The target was a DsrE family protein from Comamonadaceae.

Target sequence: MRRVFLAWLFVATSAWAGADAPSKFDGAALGAQRAVYQFNYQTPEDLVQGLGYINNHLKALKEFGDSANSHLVVVAHGNELHMLSRLNHAAYPDIYDELKSLSDQGVQFRVCRNAANFRGYKTEDFYDVVTVVPAAMTELAKWQGKGYAYVSGNVIQRTKRAALGPSPAQSKN

Starting nanobody, numbered sequentially along the chain: QVQLVESGGALVQPGGSLRLSCAASGFTVSTNNMRWYRQAPGKEREWVAGMIGGSGFTSYEDSVKGRFTISRDDARNTVYLQMNSLKPEDTAVYYCNVRGDDDYWGQGTQVTVSS

In silico complex, binder last:
Amino acid sequence: MRRVFLAWLFVATSAWAGADAPSKFDGAALGAQRAVYQFNYQTPEDLVQGLGYINNHLKALKEFGDSANSHLVVVAHGNELHMLSRLNHAAYPDIYDELKSLSDQGVQFRVCRNAANFRGYKTEDFYDVVTVVPAAMTELAKWQGKGYAYVSGNVIQRTKRAALGPSPAQSKN
Amino acid sequence: QVQLVESGGALVQPGGSLRLSCAASGFTVSTNNMRWYRQAPGKEREWVAGMIGGSGFTSYEDSVKGRFTISRDDARNTVYLQMNSLKPEDTAVYYCNVRGDDDYWGQGTQVTVSS
Repeated sequence: MRRVFLAWLFVATSAWAGADAPSKFDGAALGAQRAVYQFNYQTPEDLVQGLGYINNHLKALKEFGDSANSHLVVVAHGNELHMLSRLNHAAYPDIYDELKSLSDQGVQFRVCRNAANFRGYKTEDFYDVVTVVPAAMTELAKWQGKGYAYVSGNVIQRTKRAALGPSPAQSKN
Repeated sequence: QVQLVESGGALVQPGGSLRLSCAASGFTVSTNNMRWYRQAPGKEREWVAGMIGGSGFTSYEDSVKGRFTISRDDARNTVYLQMNSLKPEDTAVYYCNVRGDDDYWGQGTQVTVSS
């Protein structure tokens, strides 16, 4: 009896590994997404950065997902309500244009009545693209109960690379 | 229960006009945000025009501004898209949309702009 063993030659290809190996981009398809954001900002102007998160989310869905069948809901109950009021349009004229653009793309902006009342705002004091709801907590529970992913809308002051501490090298072109 | 039925799509020559209709049932168009979208072959569905419920404030995607007009007939519970100065780039399936807690879409109507 002669047994012929075929040895399979495994050629290990070296991948670039270790601390010097770069990361990779993951552009895998996202599909349609349903998400509810909580906005609760200390500074009214923090709304600008929060709207930036919404816009970045829509852009990613347009490029890698299904933006038309996605649904982003914003529940706001912080000091950013100041910039959601049409009474303050003259102070922040660009904010309505951004809210309108996002609303036209299907984003919903929902404001807590209790948070509005605390600040002396009535329902009619908010922009037409804003819906006033009884309470932020019941809204957050409602959308999550419908299967929406919860996303924290928290913001921090953004600091550029050079100010974050030791940075001995920058990315090359 | 909520239904949207688009109609009026056709083959037209460049520079022509069409009016699309979206007959709605199960809700009131005048108190809801109504939108038109379109989808060209091989592309994602894109927003075209919108009308805010209540106020009726209208808005348009940049490439259709001045050529397309969204309107509504409250008595017929119907939304329209008047499309003028049509271009080959406007060739798409056009969809009507309403968004409340959920999205509702019609079946679409085909618009083809070709000589």

All structures and binding effects described here were predicted, and none was measured.

Following I52Y, the target was predicted to be bound far worse than by the starting nanobody. In the binder's CDR2, Ile52 had rested against the target's Lys100 and Val129, whereas the tyrosine mutant could not be placed reliably. The ring was probably too large for a space that suited a compact aliphatic side chain. The starting sequence remained the working design.

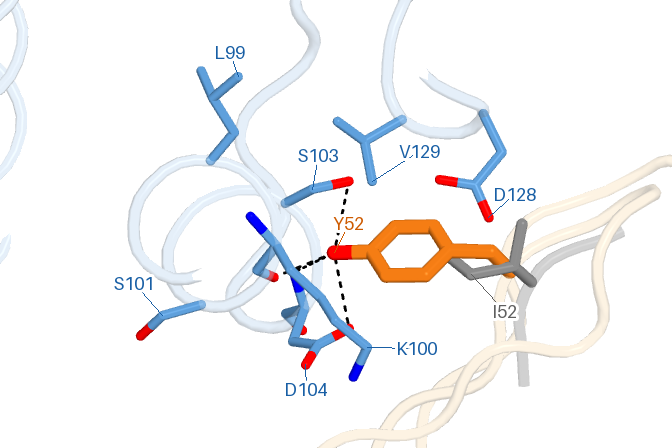
I52Y, with the old side chain in gray, the new one in orange and target residues, including Lys100, Asp128 and Val129, in blue. In every panel, a dashed line is a polar contact in that particular model; the discussion ignores those that don't recur across predictions.

Relative to the working design, N33H/D103L made the nanobody a better predicted binder. In CDR1, Asn33 had only grazed the target's Ser103, while His33 lay against both Ser103 and Asp104 and hydrogen-bonded to them. In CDR3, Asp103 had scarcely reached the target's Ala68, while Leu103 settled against Asn69. These closer fits apparently outweighed contacts lost by the binder's Arg99 and Asp101, though neither replacement could be credited alone. Both were carried forward.

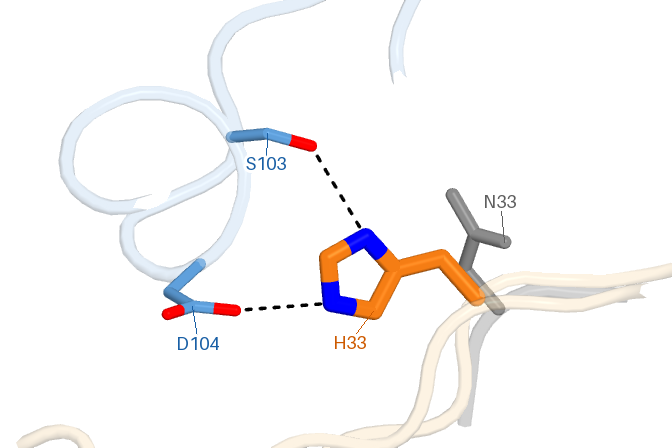
N33H beside the target's Ser103 and Asp104.

The S55R mutant's predicted engagement with the target faded sharply. Ser55 in CDR2 had hydrogen-bonded to the target's Asp128, but arginine found no lasting partner despite its complementary charge. The binder's His33 also lost its packing against Asp104, and Ile52 against Lys100 and Val129, suggesting that the long side chain disturbed the surrounding fit.

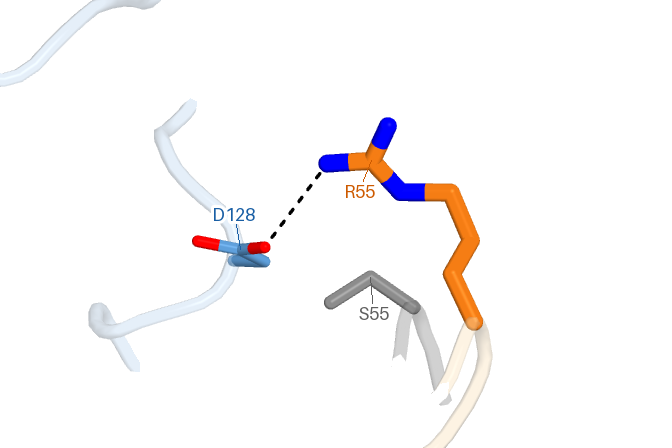
S55R near the target's Asp128.

The binder was next modified through R99M/D102F, and its computed affinity fell steeply. In CDR3, Arg99 had hydrogen-bonded to the target backbone at Ala68 and Ser70, and Asp102 had formed a salt bridge with the target's Lys146. No dependable complex emerged for the mutant. Neither hydrophobic side chain could supply those polar interactions, although their shares of the loss could not be separated.

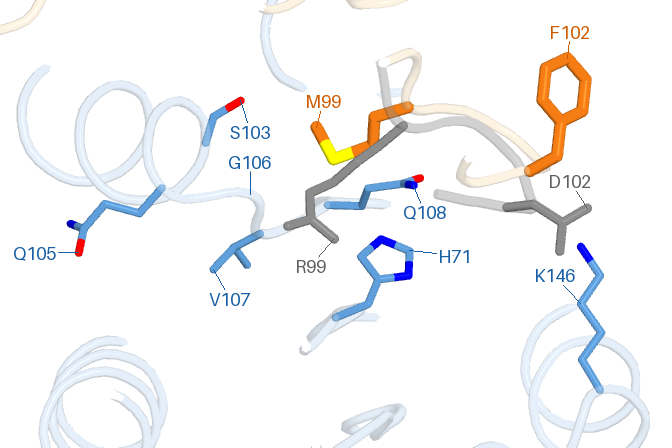
R99M/D102F with nearby target residues, including His71, Gly106, Gln108 and Lys146.

With D102T, predicted affinity was greatly diminished versus the working design. Threonine removed the carboxylate that had paired with the target's Lys146, and the binder's position became uncertain. A small neutral hydroxyl seemed an inadequate substitute for the negative charge.

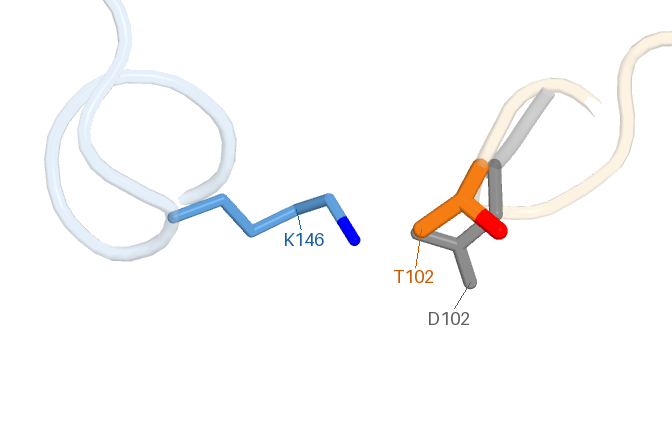
D102T laid onto the earlier design's pose, with the target's Lys146.

Following G54Y/L103D, the target was expected to be bound worse than by the working design. Binder position 54, in CDR2, made no persistent contact as either glycine or tyrosine. Restoring Asp103 exchanged leucine's packing on the target's Asn69 for a glancing contact with Ala68, although the binder's Arg99 recovered contacts with His71 and Gly106. Losing the leucine was a plausible cause, but the tyrosine could also have contributed.

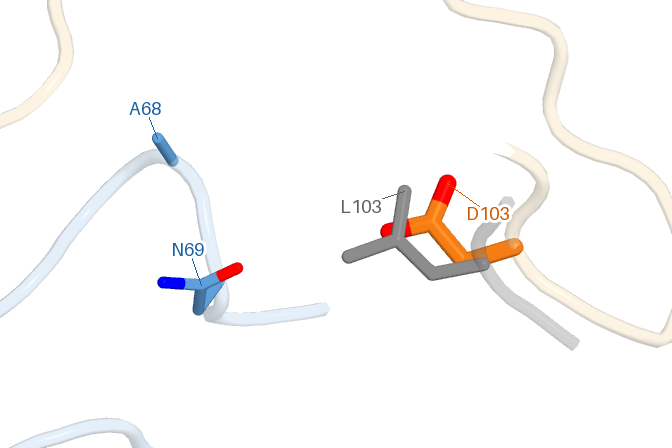
L103D beside the target's Ala68 and Asn69.

Compared with the working design, S59K made the nanobody a much poorer predicted binder. Ser59 in CDR2 had hydrogen-bonded to both Lys100 and Asp104 on a target helix, and with lysine no convincing binding arrangement was found. A short hydroxyl can serve both partners, whereas lysine probably crowded the site and brought a like charge close to the target's Lys100.

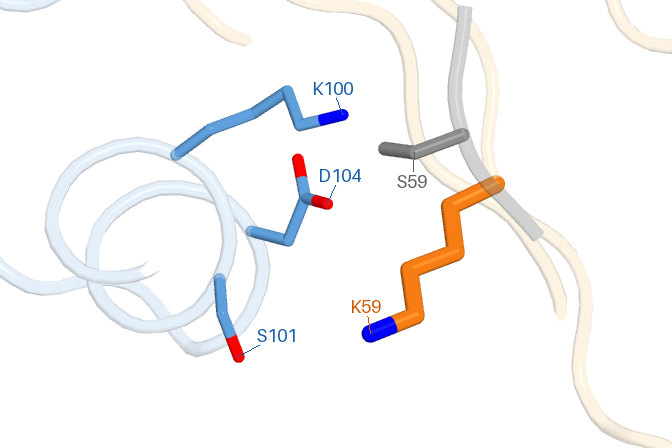
S59K with the target's Lys100, Ser101 and Asp104.

The T58V mutant's modelled engagement with the target remained about steady. Threonine and the similarly shaped valine both merely brushed the target's Lys100, so the hydroxyl at this CDR2 position appeared dispensable. A backbone hydrogen bond between the binder's Asp101 and the target's Lys146 disappeared without evident cost. The working design kept Thr58.

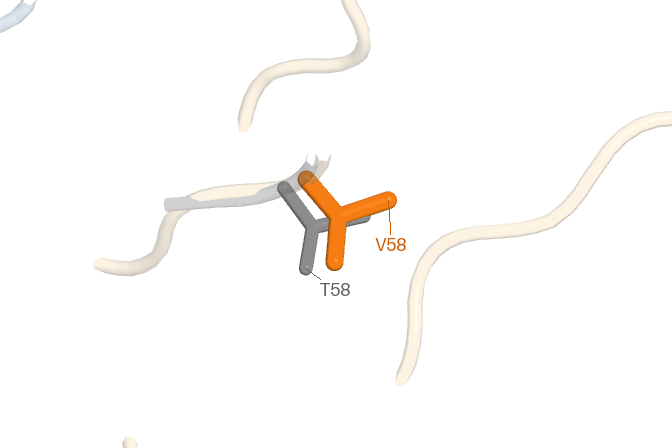
T58V, with no target residue close enough to be drawn.

When the binder was altered through S59D/D101E, its predicted affinity dropped a long way. Ser59 had bridged the target's Lys100 and Asp104, while Asp101 in CDR3 had made a salt bridge with the target's Lys142 and a backbone hydrogen bond with Lys146. The mutant had no well-defined placement. Repulsion between the new Asp59 and the target's Asp104, or the extra length of Glu101, might have been responsible.

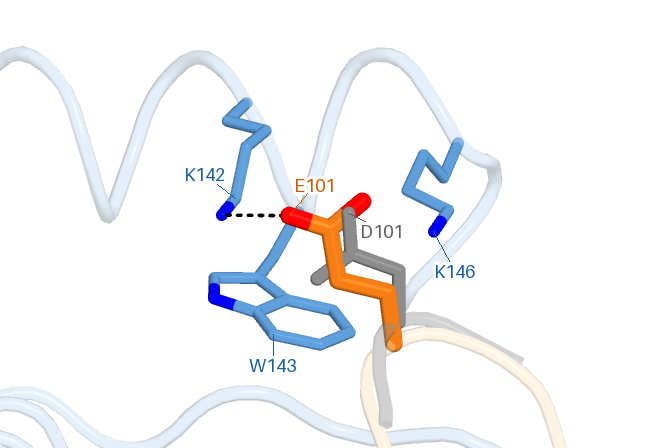
D101E near the target's Lys142, Trp143 and Lys146.

With D102E, computed affinity was essentially retained. The salt bridge to the target's Lys146 dwindled to a marginal contact, yet glutamate was tolerated where threonine had not been. This suggested that a negative charge here mattered more than that particular pairing. Asp102 stayed in the working design.

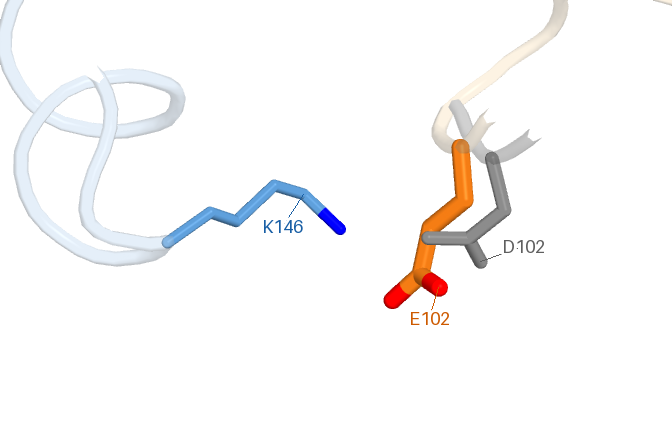
D102E beside the target's Lys146.

After H33R, the target was predicted to be bound far more weakly than by the working design. His33 had fitted against the target's Ser103 and Asp104, hydrogen-bonding to both, while the arginine mutant yielded no trustworthy complex. As at binder position 55, a nearby acid was not enough to accommodate arginine, perhaps because there was too little room.

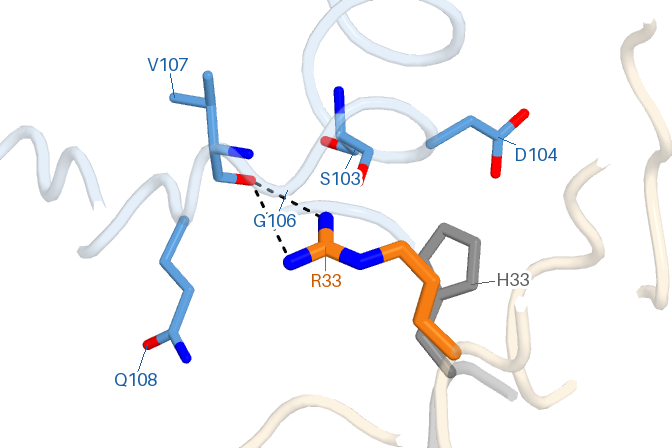
H33R with nearby target residues, including Ser103, Asp104 and Gln108.

Relative to the working design, G54N made the nanobody a better predicted binder. Neither glycine nor asparagine held a stable contact with the target, so local contacts did not explain the gain. Elsewhere, the binder's Ser55 gained packing against Asp128, and its Arg99 against His71. Its Asp101 switched salt-bridge partner from Lys142 to Lys146, which Asp102 released. An indirect effect through the shape of CDR2 was possible, and Asn54 was carried forward.

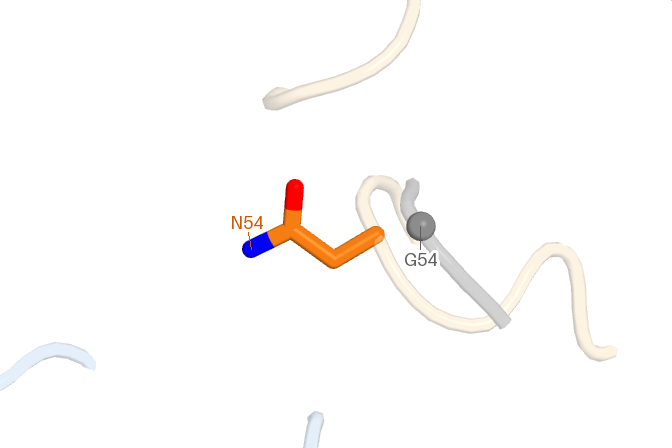
G54N, with no target residue near enough to be shown.

The R35Y mutant's predicted engagement with the target intensified. Arg35 in CDR1 had hydrogen-bonded to the target backbone at Ser103 and Asp104. Tyrosine kept the bond to Ser103 and added packing against Asp104 and Gly106, so its ring probably covered this helix end more snugly. The binder's His33 moved from those helix residues to the target's Val129, and its Asp102 gained a hydrogen bond to Tyr148. Tyr35 joined the working design.

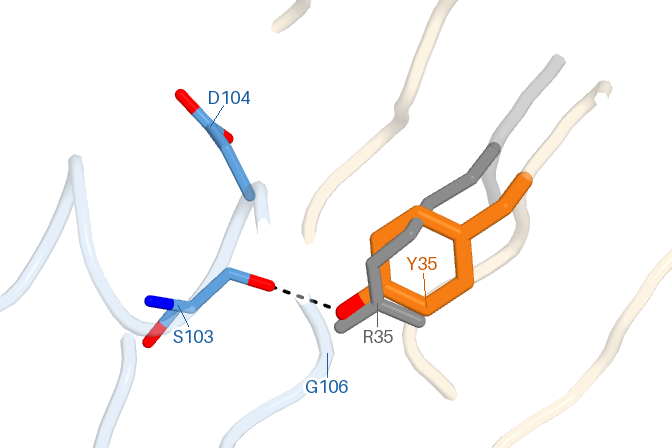
R35Y with the target's Ser103, Asp104 and Gly106.

The binder was then modified through D102V, and its expected affinity fell heavily. By now Asp102 had a salt bridge with the target's Arg34 as well as the bond to Tyr148, and valine maintained no contact in their place. The binder's His33 also lost its hydrogen bond to Val129, and its Asp101 swung from Lys146 back to Lys142. The acid at position 102 again seemed important, even though its partners had changed.

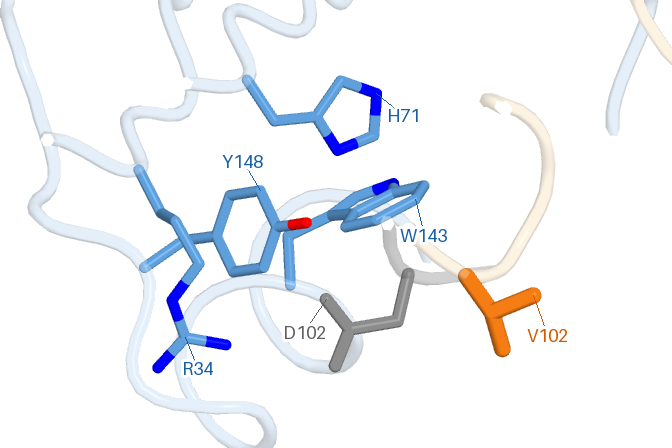
D102V among the target's Arg34, His71, Trp143 and Tyr148.

With G100T, predicted affinity stayed close to that of the working design. Gly100 in CDR3 had made a backbone hydrogen bond to the target's Gln108, whereas threonine only skimmed His71, Gln108 and Trp143. The binder's Arg99 and Asp101 lost backbone hydrogen bonds too, and the contacts did not reveal why this cost so little. Gly100 was kept.

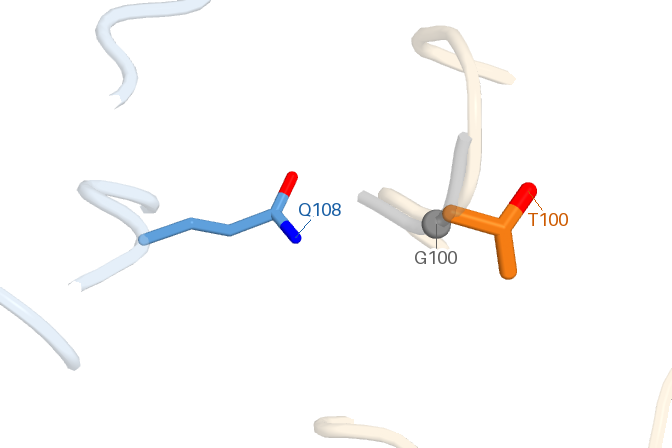
G100T beside the target's Gln108.

Following R99N, the target was predicted to be bound far worse than by the working design. Arg99 had stretched along the target's His71, Gly106 and Gln108 and hydrogen-bonded to the backbone of Ala68. With asparagine, no reliable binding mode was found. Although polar, it was probably too short to span this surface, and it lacked arginine's charge. Arg99 was retained.

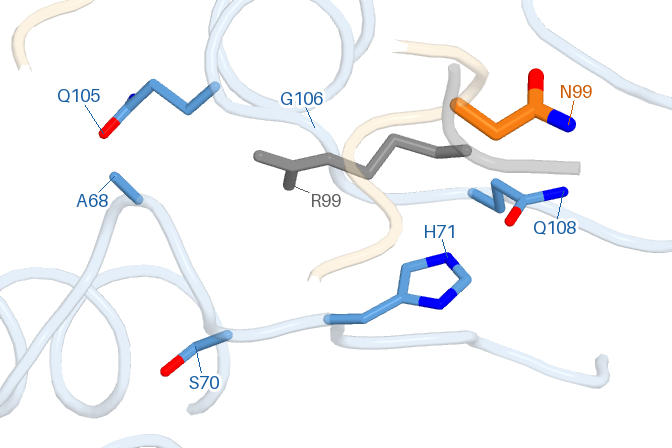
R99N laid onto the earlier design's pose, with target residues including Ala68, His71, Gly106 and Gln108.

The best design overall carried N33H/R35Y/G54N/D103L and was predicted to bind far better than the starting nanobody, with a confidently modelled interface.

Final sequence: QVQLVESGGALVQPGGSLRLSCAASGFTVSTNHMYWYRQAPGKEREWVAGMIGNSGFTSYEDSVKGRFTISRDDARNTVYLQMNSLKPEDTAVYYCNVRGDDLYWGQGTQVTVSS

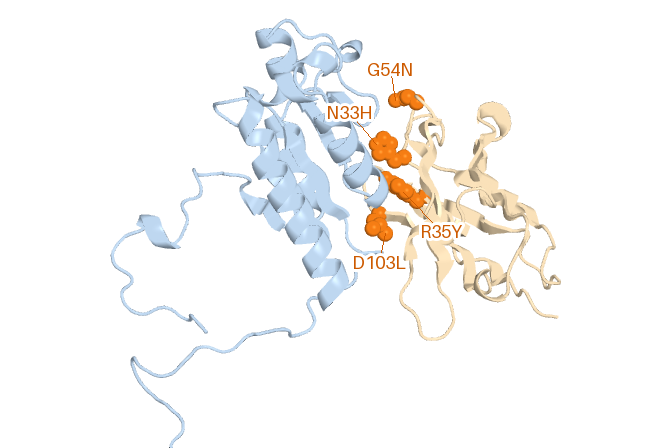
The whole final complex, with the target in pale blue, the binder in pale orange and the side chains that differ from the start as orange spheres.

Taken together, the predictions favored a close, largely uncharged fit around the target's Lys100 to Gly106 stretch and the Asp128 and Val129 loop. On the binder, this meant rings capable of hydrogen bonding at His33 and Tyr35, a compact hydrophobe at Ile52, and small hydroxyls at Ser55 and Ser59. Asn54 helped without a steady contact of its own. Trp47 and Phe57 also lay on the target helix, and framework residues Tyr37, Arg45 and Trp105 met the target's Ala68, but none of these was varied.

In CDR3, the predictions favored a long hydrogen-bond donor at Arg99 and an acid at position 102, near the target's Arg34 and Lys146, with the binder's Asp101 supplying another salt bridge. Leucine appeared to suit binder position 103, though it was never tested alone. The changes to avoid were neutralizing position 102, shortening Arg99, putting a large ring at 52, or placing long basic side chains at 33, 55 or 59, even with a target acid close by.